User: Which surface of the target does this minibinder cover? The target is a dihydroneopterin aldolase/epimerase domain-containing protein from Bacteroidota.

Target sequence: MLTVSVMNALFNAPVGLYPQEAHTMNKIQIDLKVSTPADIQSLPMIDYTVLYAMIKEVMQAPHKTLETIVTAVYHKVKALHKETSVSIHVRKLNPPISGILDYTEVSFAD

Starting binder: NPYLDVENMTPEEKAEMAQRLRRNLDQHYNYLRGYFRYIAKLEADGSPEAAEQIVETRAAVVETLDNIREATEMLAELQ

Here is the predicted structure of the unmutated complex.
Amino acid sequence: MLTVSVMNALFNAPVGLYPQEAHTMNKIQIDLKVSTPADIQSLPMIDYTVLYAMIKEVMQAPHKTLETIVTAVYHKVKALHKETSVSIHVRKLNPPISGILDYTEVSFAD
Amino acid sequence: NPYLDVENMTPEEKAEMAQRLRRNLDQHYNYLRGYFRYIAKLEADGSPEAAEQIVETRAAVVETLDNIREATEMLAELQ
Repeated sequence: MLTVSVMNALFNAPVGLYPQEAHTMNKIQIDLKVSTPADIQSLPMIDYTVLYAMIKEVMQAPHKTLETIVTAVYHKVKALHKETSVSIHVRKLNPPISGILDYTEVSFAD
Repeated sequence: NPYLDVENMTPEEKAEMAQRLRRNLDQHYNYLRGYFRYIAKLEADGSPEAAEQIVETRAAVVETLDNIREATEMLAELQ
């Protein structure tokens, strides 16, 4: 199994369902792992700079939820690497809610 | 304090928790600034729709102020 990862990619973006949240910035952290069966003597090429560029492009668009970020990244990766397994974690760091937590997260893996 | 057992925390644990709370507190203040900018824009608009949105945004301000008070009180306990 070969896995190519982009870990802790950080962005500043407004993310939230309510209209007033379009006027607040959040730190969004994304982990992406792309996996495929592989022979160690003949590893396939999965370019992590391309993977990071996909995440950057997704984050240039507006999002109301973390789920839409997950969906957009998933589809971009699958469009290029159709037969790979994809694992995506999207975090909203230090969300301004009651209590003590470091982040909220939405994740998907196939 | 429903989140912290301060009497049983080491100095290192207190320092780490205080740093986490300061990061959360910074984000609460950032949200407040965004909300006040939005309210100013809505006040300049003056439409009935903008007036309704001001009411909702002020409710968000009150909630954020409560969260700031909560985090500030926890920081004081760690010191």

Model: The binder lays two helices across target residues Pro19 to Lys27 and Lys92 to Asp102, the latter stretch mostly loop. All structures and binding effects here are model predictions, not experimental findings.

User: What happens on mutating the binder's arginine 20 to lysine and histidine 28 to leucine?

Model: This variant is expected to be a weaker binder. In the first helix, Lys20 keeps the salt bridge to target Asp102, and Leu28 still rests against target Pro96 and Ile97. Binder Tyr3 loses its target contacts, but neither mutation is clearly responsible.

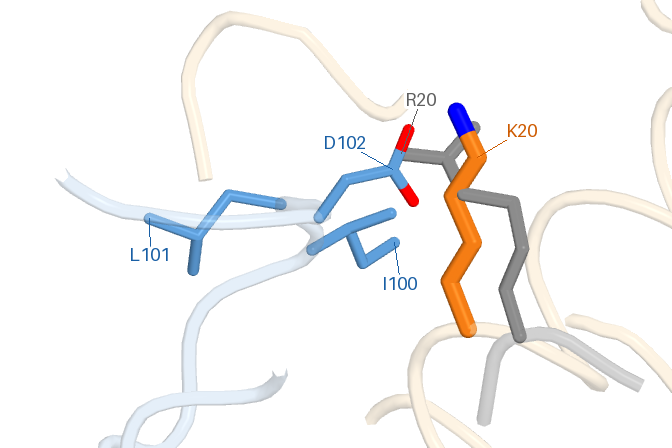
Arginine 20 to lysine near target Ile100, Leu101 and Asp102, with the old side chain gray, the new one orange and target residues blue. Only one of the repeated predictions is pictured each time, with dashes for its possible hydrogen bonds; a bond that most other predictions lack is treated as absent in the text.

User: What about glycine 34 to glutamate with tyrosine 38 to leucine?

Model: A much weaker binder is expected. In the parent, Gly34 sits at the edge of target His23 and Thr24, while Tyr38 lies against target Gln20 and His23. Crowding or loss of the ring could matter, but the variant cannot be placed reliably, so its contacts are unknown.

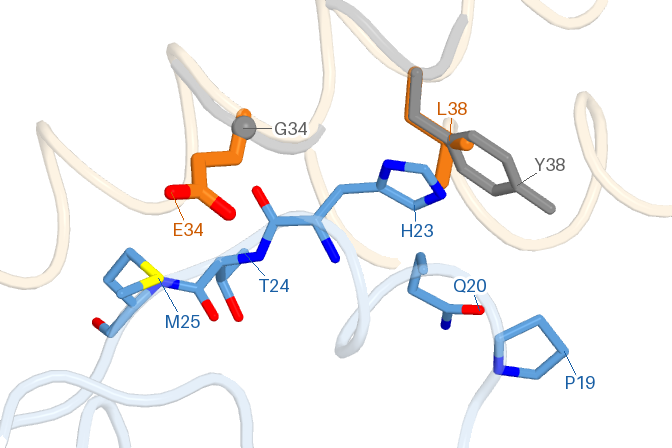
Tyrosine 38 to leucine and glycine 34 to glutamate, overlaid on the parent's pose near target Gln20, His23 and Thr24.

User: And arginine 20 to lysine with glutamine 53 to alanine?

Model: Predicted binding is about the same, and the parent stays. Lys20 again pairs with target Asp102, while Ala53, in the second helix, gives up contact with target Pro19. Lysine seems tolerated, which casts suspicion on Leu28 in the earlier pair.

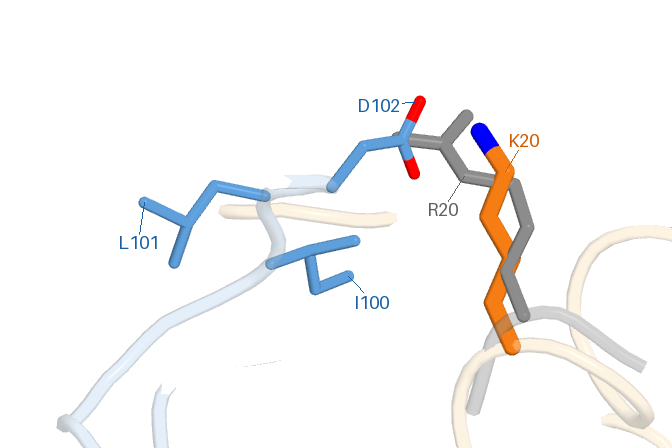
Arginine 20 to lysine beside target Ile100, Leu101 and Asp102.

User: How do tyrosine 35 to arginine and glutamate 56 to methionine fare?

Model: They are expected to give a weaker binder. Tyr35 sits against target Gln20 and Thr24, which arginine only grazes, and Met56 loses glutamate's faint contact with target Gln20. An aromatic face may cover this patch better than a flexible, charged chain.

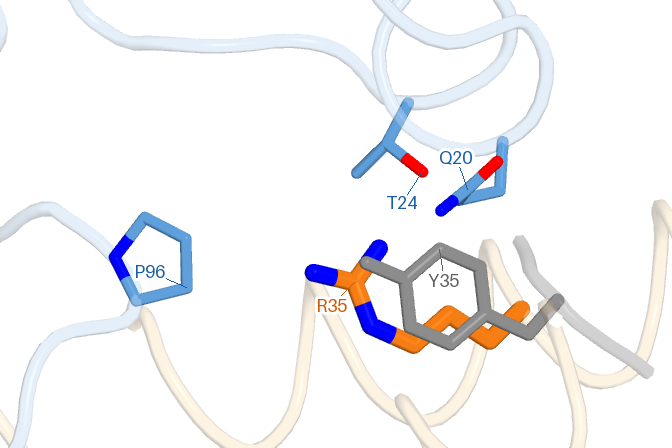
Tyrosine 35 to arginine near target Gln20, Thr24 and Pro96.

User: What about tyrosine 3 to phenylalanine and tyrosine 31 to methionine?

Model: The expectation is a weaker binder. Met31 still touches target Thr24 and Pro96 but lacks tyrosine's hydrogen bonds to target Asn26 and Lys92. Phe3, in the binder's opening loop, leaves target Gly99 and Ile100. Either mutation could contribute.

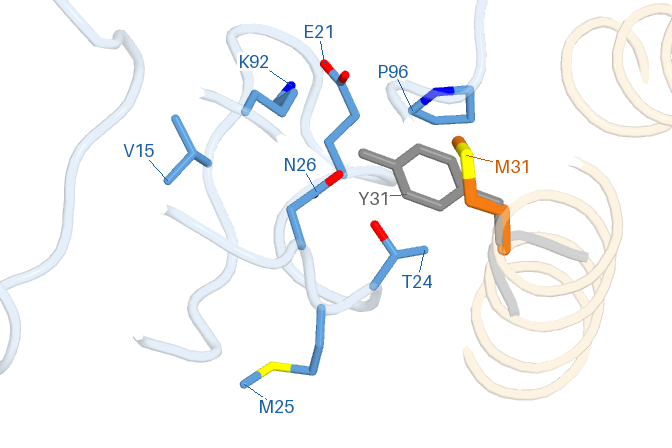
Tyrosine 31 to methionine among target Thr24, Asn26, Lys92 and Pro96.

User: And asparagine 24 to aspartate with glutamate 56 to arginine?

Model: This pair is expected to make a weaker binder. Asp24 keeps the hydrogen bond to target Asn94 but loses the one to target Leu101's backbone. Arg56, like glutamate, only brushes target Gln20. A negative charge at binder position 24 may suit the loop poorly.

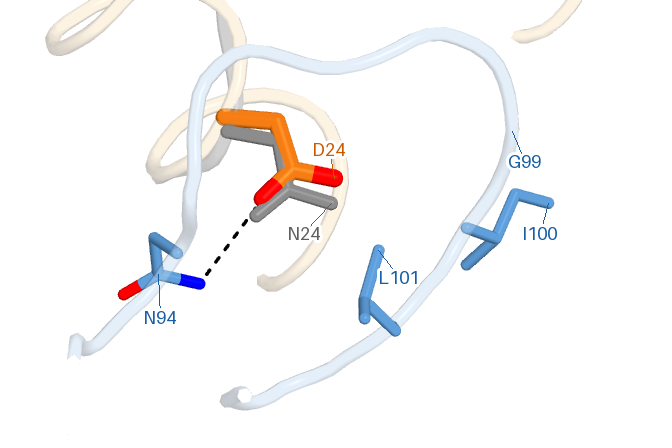
Asparagine 24 to aspartate near target Asn94 and Leu101.

User: What follows from asparagine 24 to alanine and glutamate 70 to arginine?

Model: The variant is expected to be a stronger binder and becomes the parent. Ala24 gives up asparagine's hydrogen bonds, and Arg70 trades bonds to target Ser98 and Gly99 for packing against target Ile100. Binder Tyr31 gains contact with target Pro95 and a bond to target Asn94's backbone. Better packing may outweigh the lost polar contacts, though neither mutation is isolated.

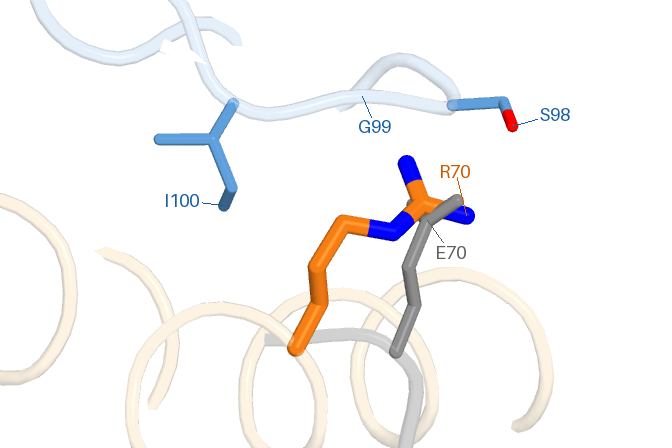
Glutamate 70 to arginine beside target Ser98, Gly99 and Ile100.

User: How about arginine 23 to histidine and asparagine 30 to isoleucine?

Model: A much weaker binder than the new parent is expected. Either residue at binder position 23 hardly reaches target Asn94. Isoleucine's side chain cannot replace Asn30's hydrogen bond to target Met25's backbone, and binder Tyr31 loses its newly gained contacts. These losses plausibly loosen the first helix.

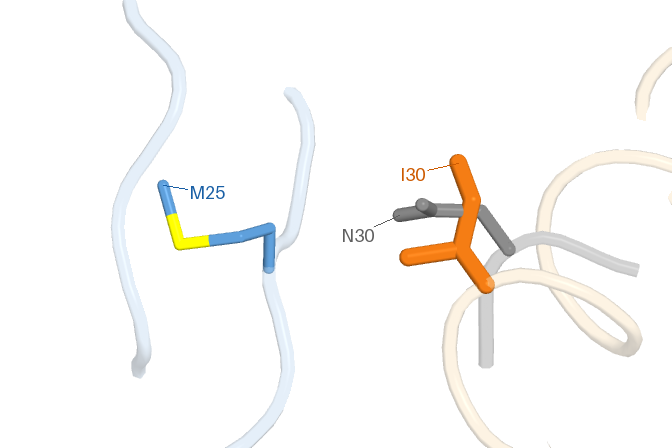
Asparagine 30 to isoleucine next to target Met25.

User: What about lysine 41 to glutamate, glutamate 63 to isoleucine and leucine 78 to alanine?

Model: Together they are expected to make a stronger binder, and all carry forward. Binder position 41 stays marginal to target His23, and 78 has no stable contact. Ile63 meets target Ile97 and Ser98 as glutamate does, while binder Met74 regains contact with target Ile100. A nonpolar neighbour may suit target Ile97 better, but the credit belongs to the set.

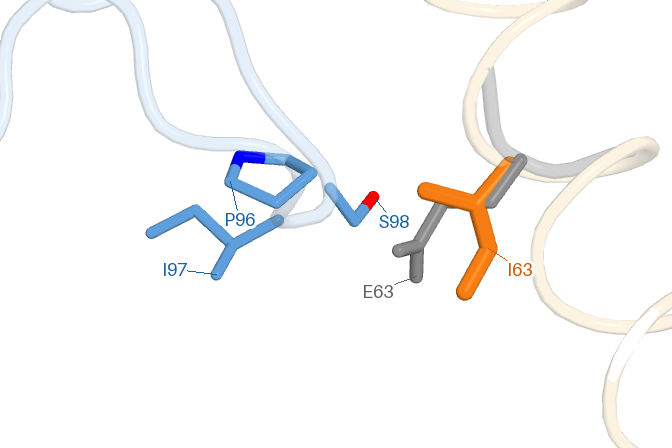
Glutamate 63 to isoleucine beside target Pro96, Ile97 and Ser98.

User: And arginine 37 to isoleucine, glutamine 53 to arginine and asparagine 67 to aspartate?

Model: This variant is expected to be a much weaker binder. Ile37 settles against target His23, but Arg53 loses the parent's hydrogen bond to target Gln20, and Asp67 loses one to target Ile97's backbone. Binder Ile63, Arg70 and Met74 also leave the target isoleucines. Unlike asparagine, aspartate has no side-chain hydrogen bond donor, which may unsettle this area.

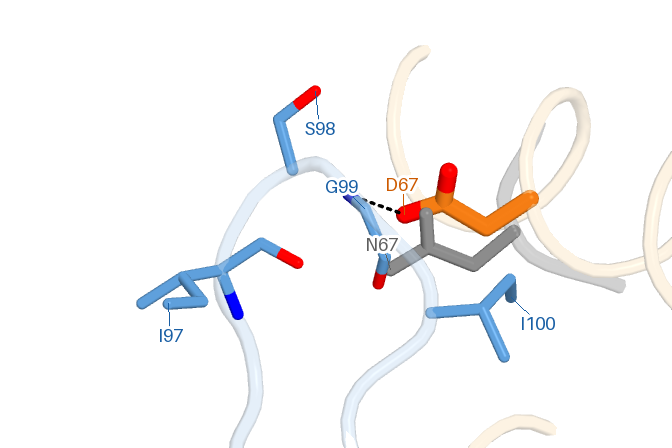
Asparagine 67 to aspartate along target Ile97 to Ile100.

User: What happens with arginine 20 to glutamate, asparagine 30 to aspartate and tyrosine 38 to phenylalanine?

Model: The prediction is a much weaker binder. Glu20 replaces the salt bridge with a like charge near target Asp102, and Asp30 loses the bond to target Met25's backbone. Phe38 keeps the ring contacts with target Gln20 and His23, so the acidic mutations seem likelier causes.

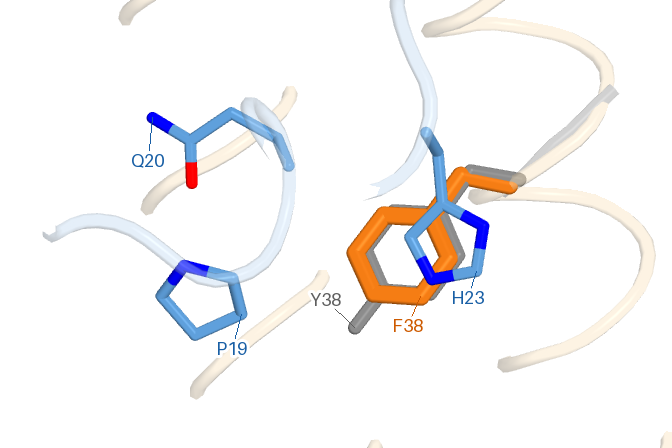
Tyrosine 38 to phenylalanine near target Pro19, Gln20 and His23.

User: How about tyrosine 31 to glutamine and tyrosine 38 to serine?

Model: These are expected to yield a far weaker binder. The parent's Tyr31 covers target Thr24, Pro95 and Pro96, and its Tyr38 covers target Gln20 and His23. No dependable binding arrangement emerges for the variant, perhaps because smaller polar side chains cannot replace those broad surfaces.

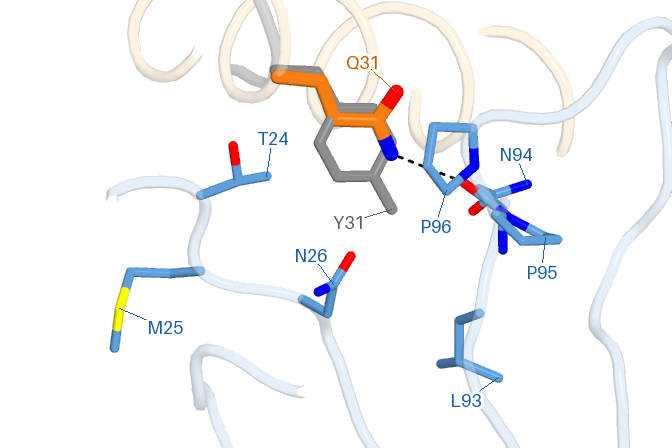
Tyrosine 31 to glutamine with target Thr24, Asn26, Asn94, Pro95 and Pro96.

User: And alanine 40 to arginine with threonine 64 to valine?

Model: A stronger binder is expected, and this becomes the parent. Neither original residue contacts the target steadily, nor does Arg40, and Val64 only skims target Pro96. Binder His28 and Ala60 gain contacts with target Asn94 and Gln20, respectively, while binder Tyr31 loses its bond to target Asn26. The helices may settle differently, but the contacts offer no clear explanation.

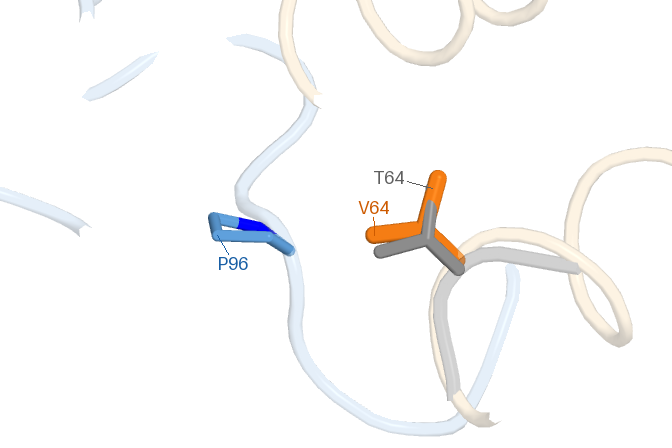
Threonine 64 to valine near target Pro96.

User: What about glutamate 7 to proline and glutamine 53 to aspartate?

Model: Expected binding is essentially unchanged, so the parent stays. Binder loop position 7 has no lasting target contact either way. Asp53 still touches target Pro19 without bonding to target Gln20, suggesting that bond is dispensable.

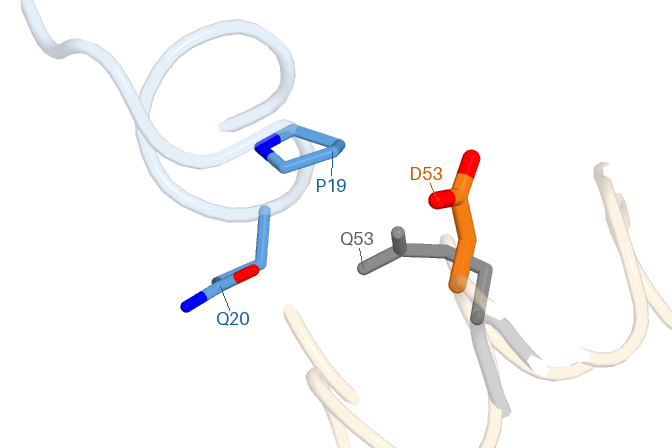
Glutamine 53 to aspartate beside target Pro19 and Gln20.

User: And glutamate 56 to asparagine with isoleucine 68 to valine?

Model: This is expected to be a comparable binder and is not kept. In the second helix, position 56 still just brushes target Gln20, and 68 has no steady target contact before or after.

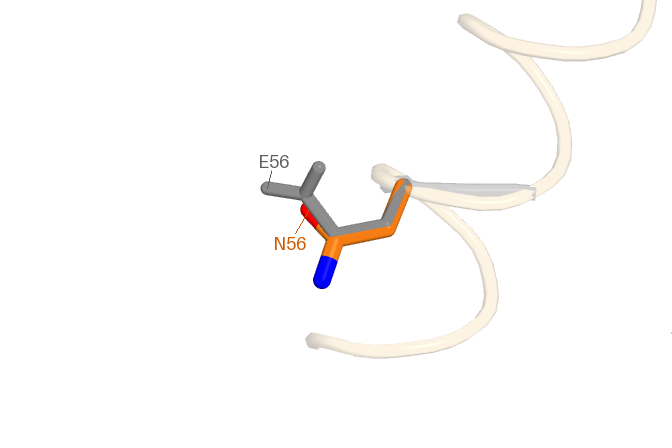
Glutamate 56 to asparagine, with no target residue close enough to draw.

User: What about aspartate 45 to glutamate and proline 48 to glutamate?

Model: Little change in binding is predicted, and the parent stays. Neither position engages the target in either design, which probably explains the indifference.

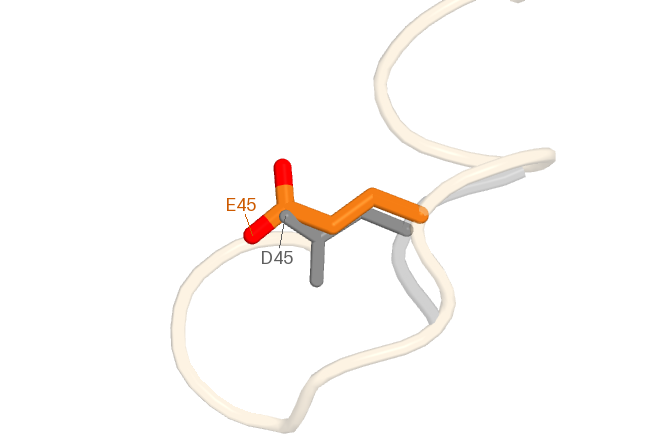
Aspartate 45 to glutamate, with no target residue close enough to draw.

User: Which design is best overall?

Model: It combines asparagine 24 to alanine, alanine 40 to arginine, lysine 41 to glutamate, glutamate 63 to isoleucine, threonine 64 to valine, glutamate 70 to arginine and leucine 78 to alanine. It is expected to be a much stronger binder than the start, with a confidently predicted interface.

Final binder: NPYLDVENMTPEEKAEMAQRLRRALDQHYNYLRGYFRYIRELEADGSPEAAEQIVETRAAVVIVLDNIRRATEMLAEAQ

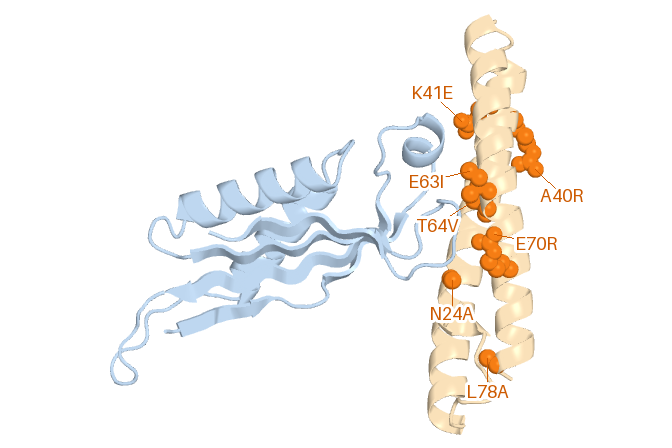
The final complex, with the target pale blue, the binder pale orange and side chains that differ from the start as orange spheres.

User: What does this target want from a binder?

Model: The mutations come in groups, so preferences at single positions are inferences. On the binder's first helix, the predictions favor aromatic rings: Tyr31 against target Thr24, Pro95 and Pro96, and Tyr35 and Tyr38 around target Gln20. They also favor a positive residue at 20 facing target Asp102, histidine at 28, and asparagine at 30 bonding to target Met25's backbone. Alanine suffices at 24.

On the second helix, they favor Asn67 bonding to the target loop's backbone, with Ile63, Arg70 and Met74 offering nonpolar surface to target Ile97 and Ile100. They disfavor stripping away the rings, placing acidic residues at binder positions 20, 24, 30 or 67, and sacrificing the backbone hydrogen bonds made by binder Asn30 and Asn67.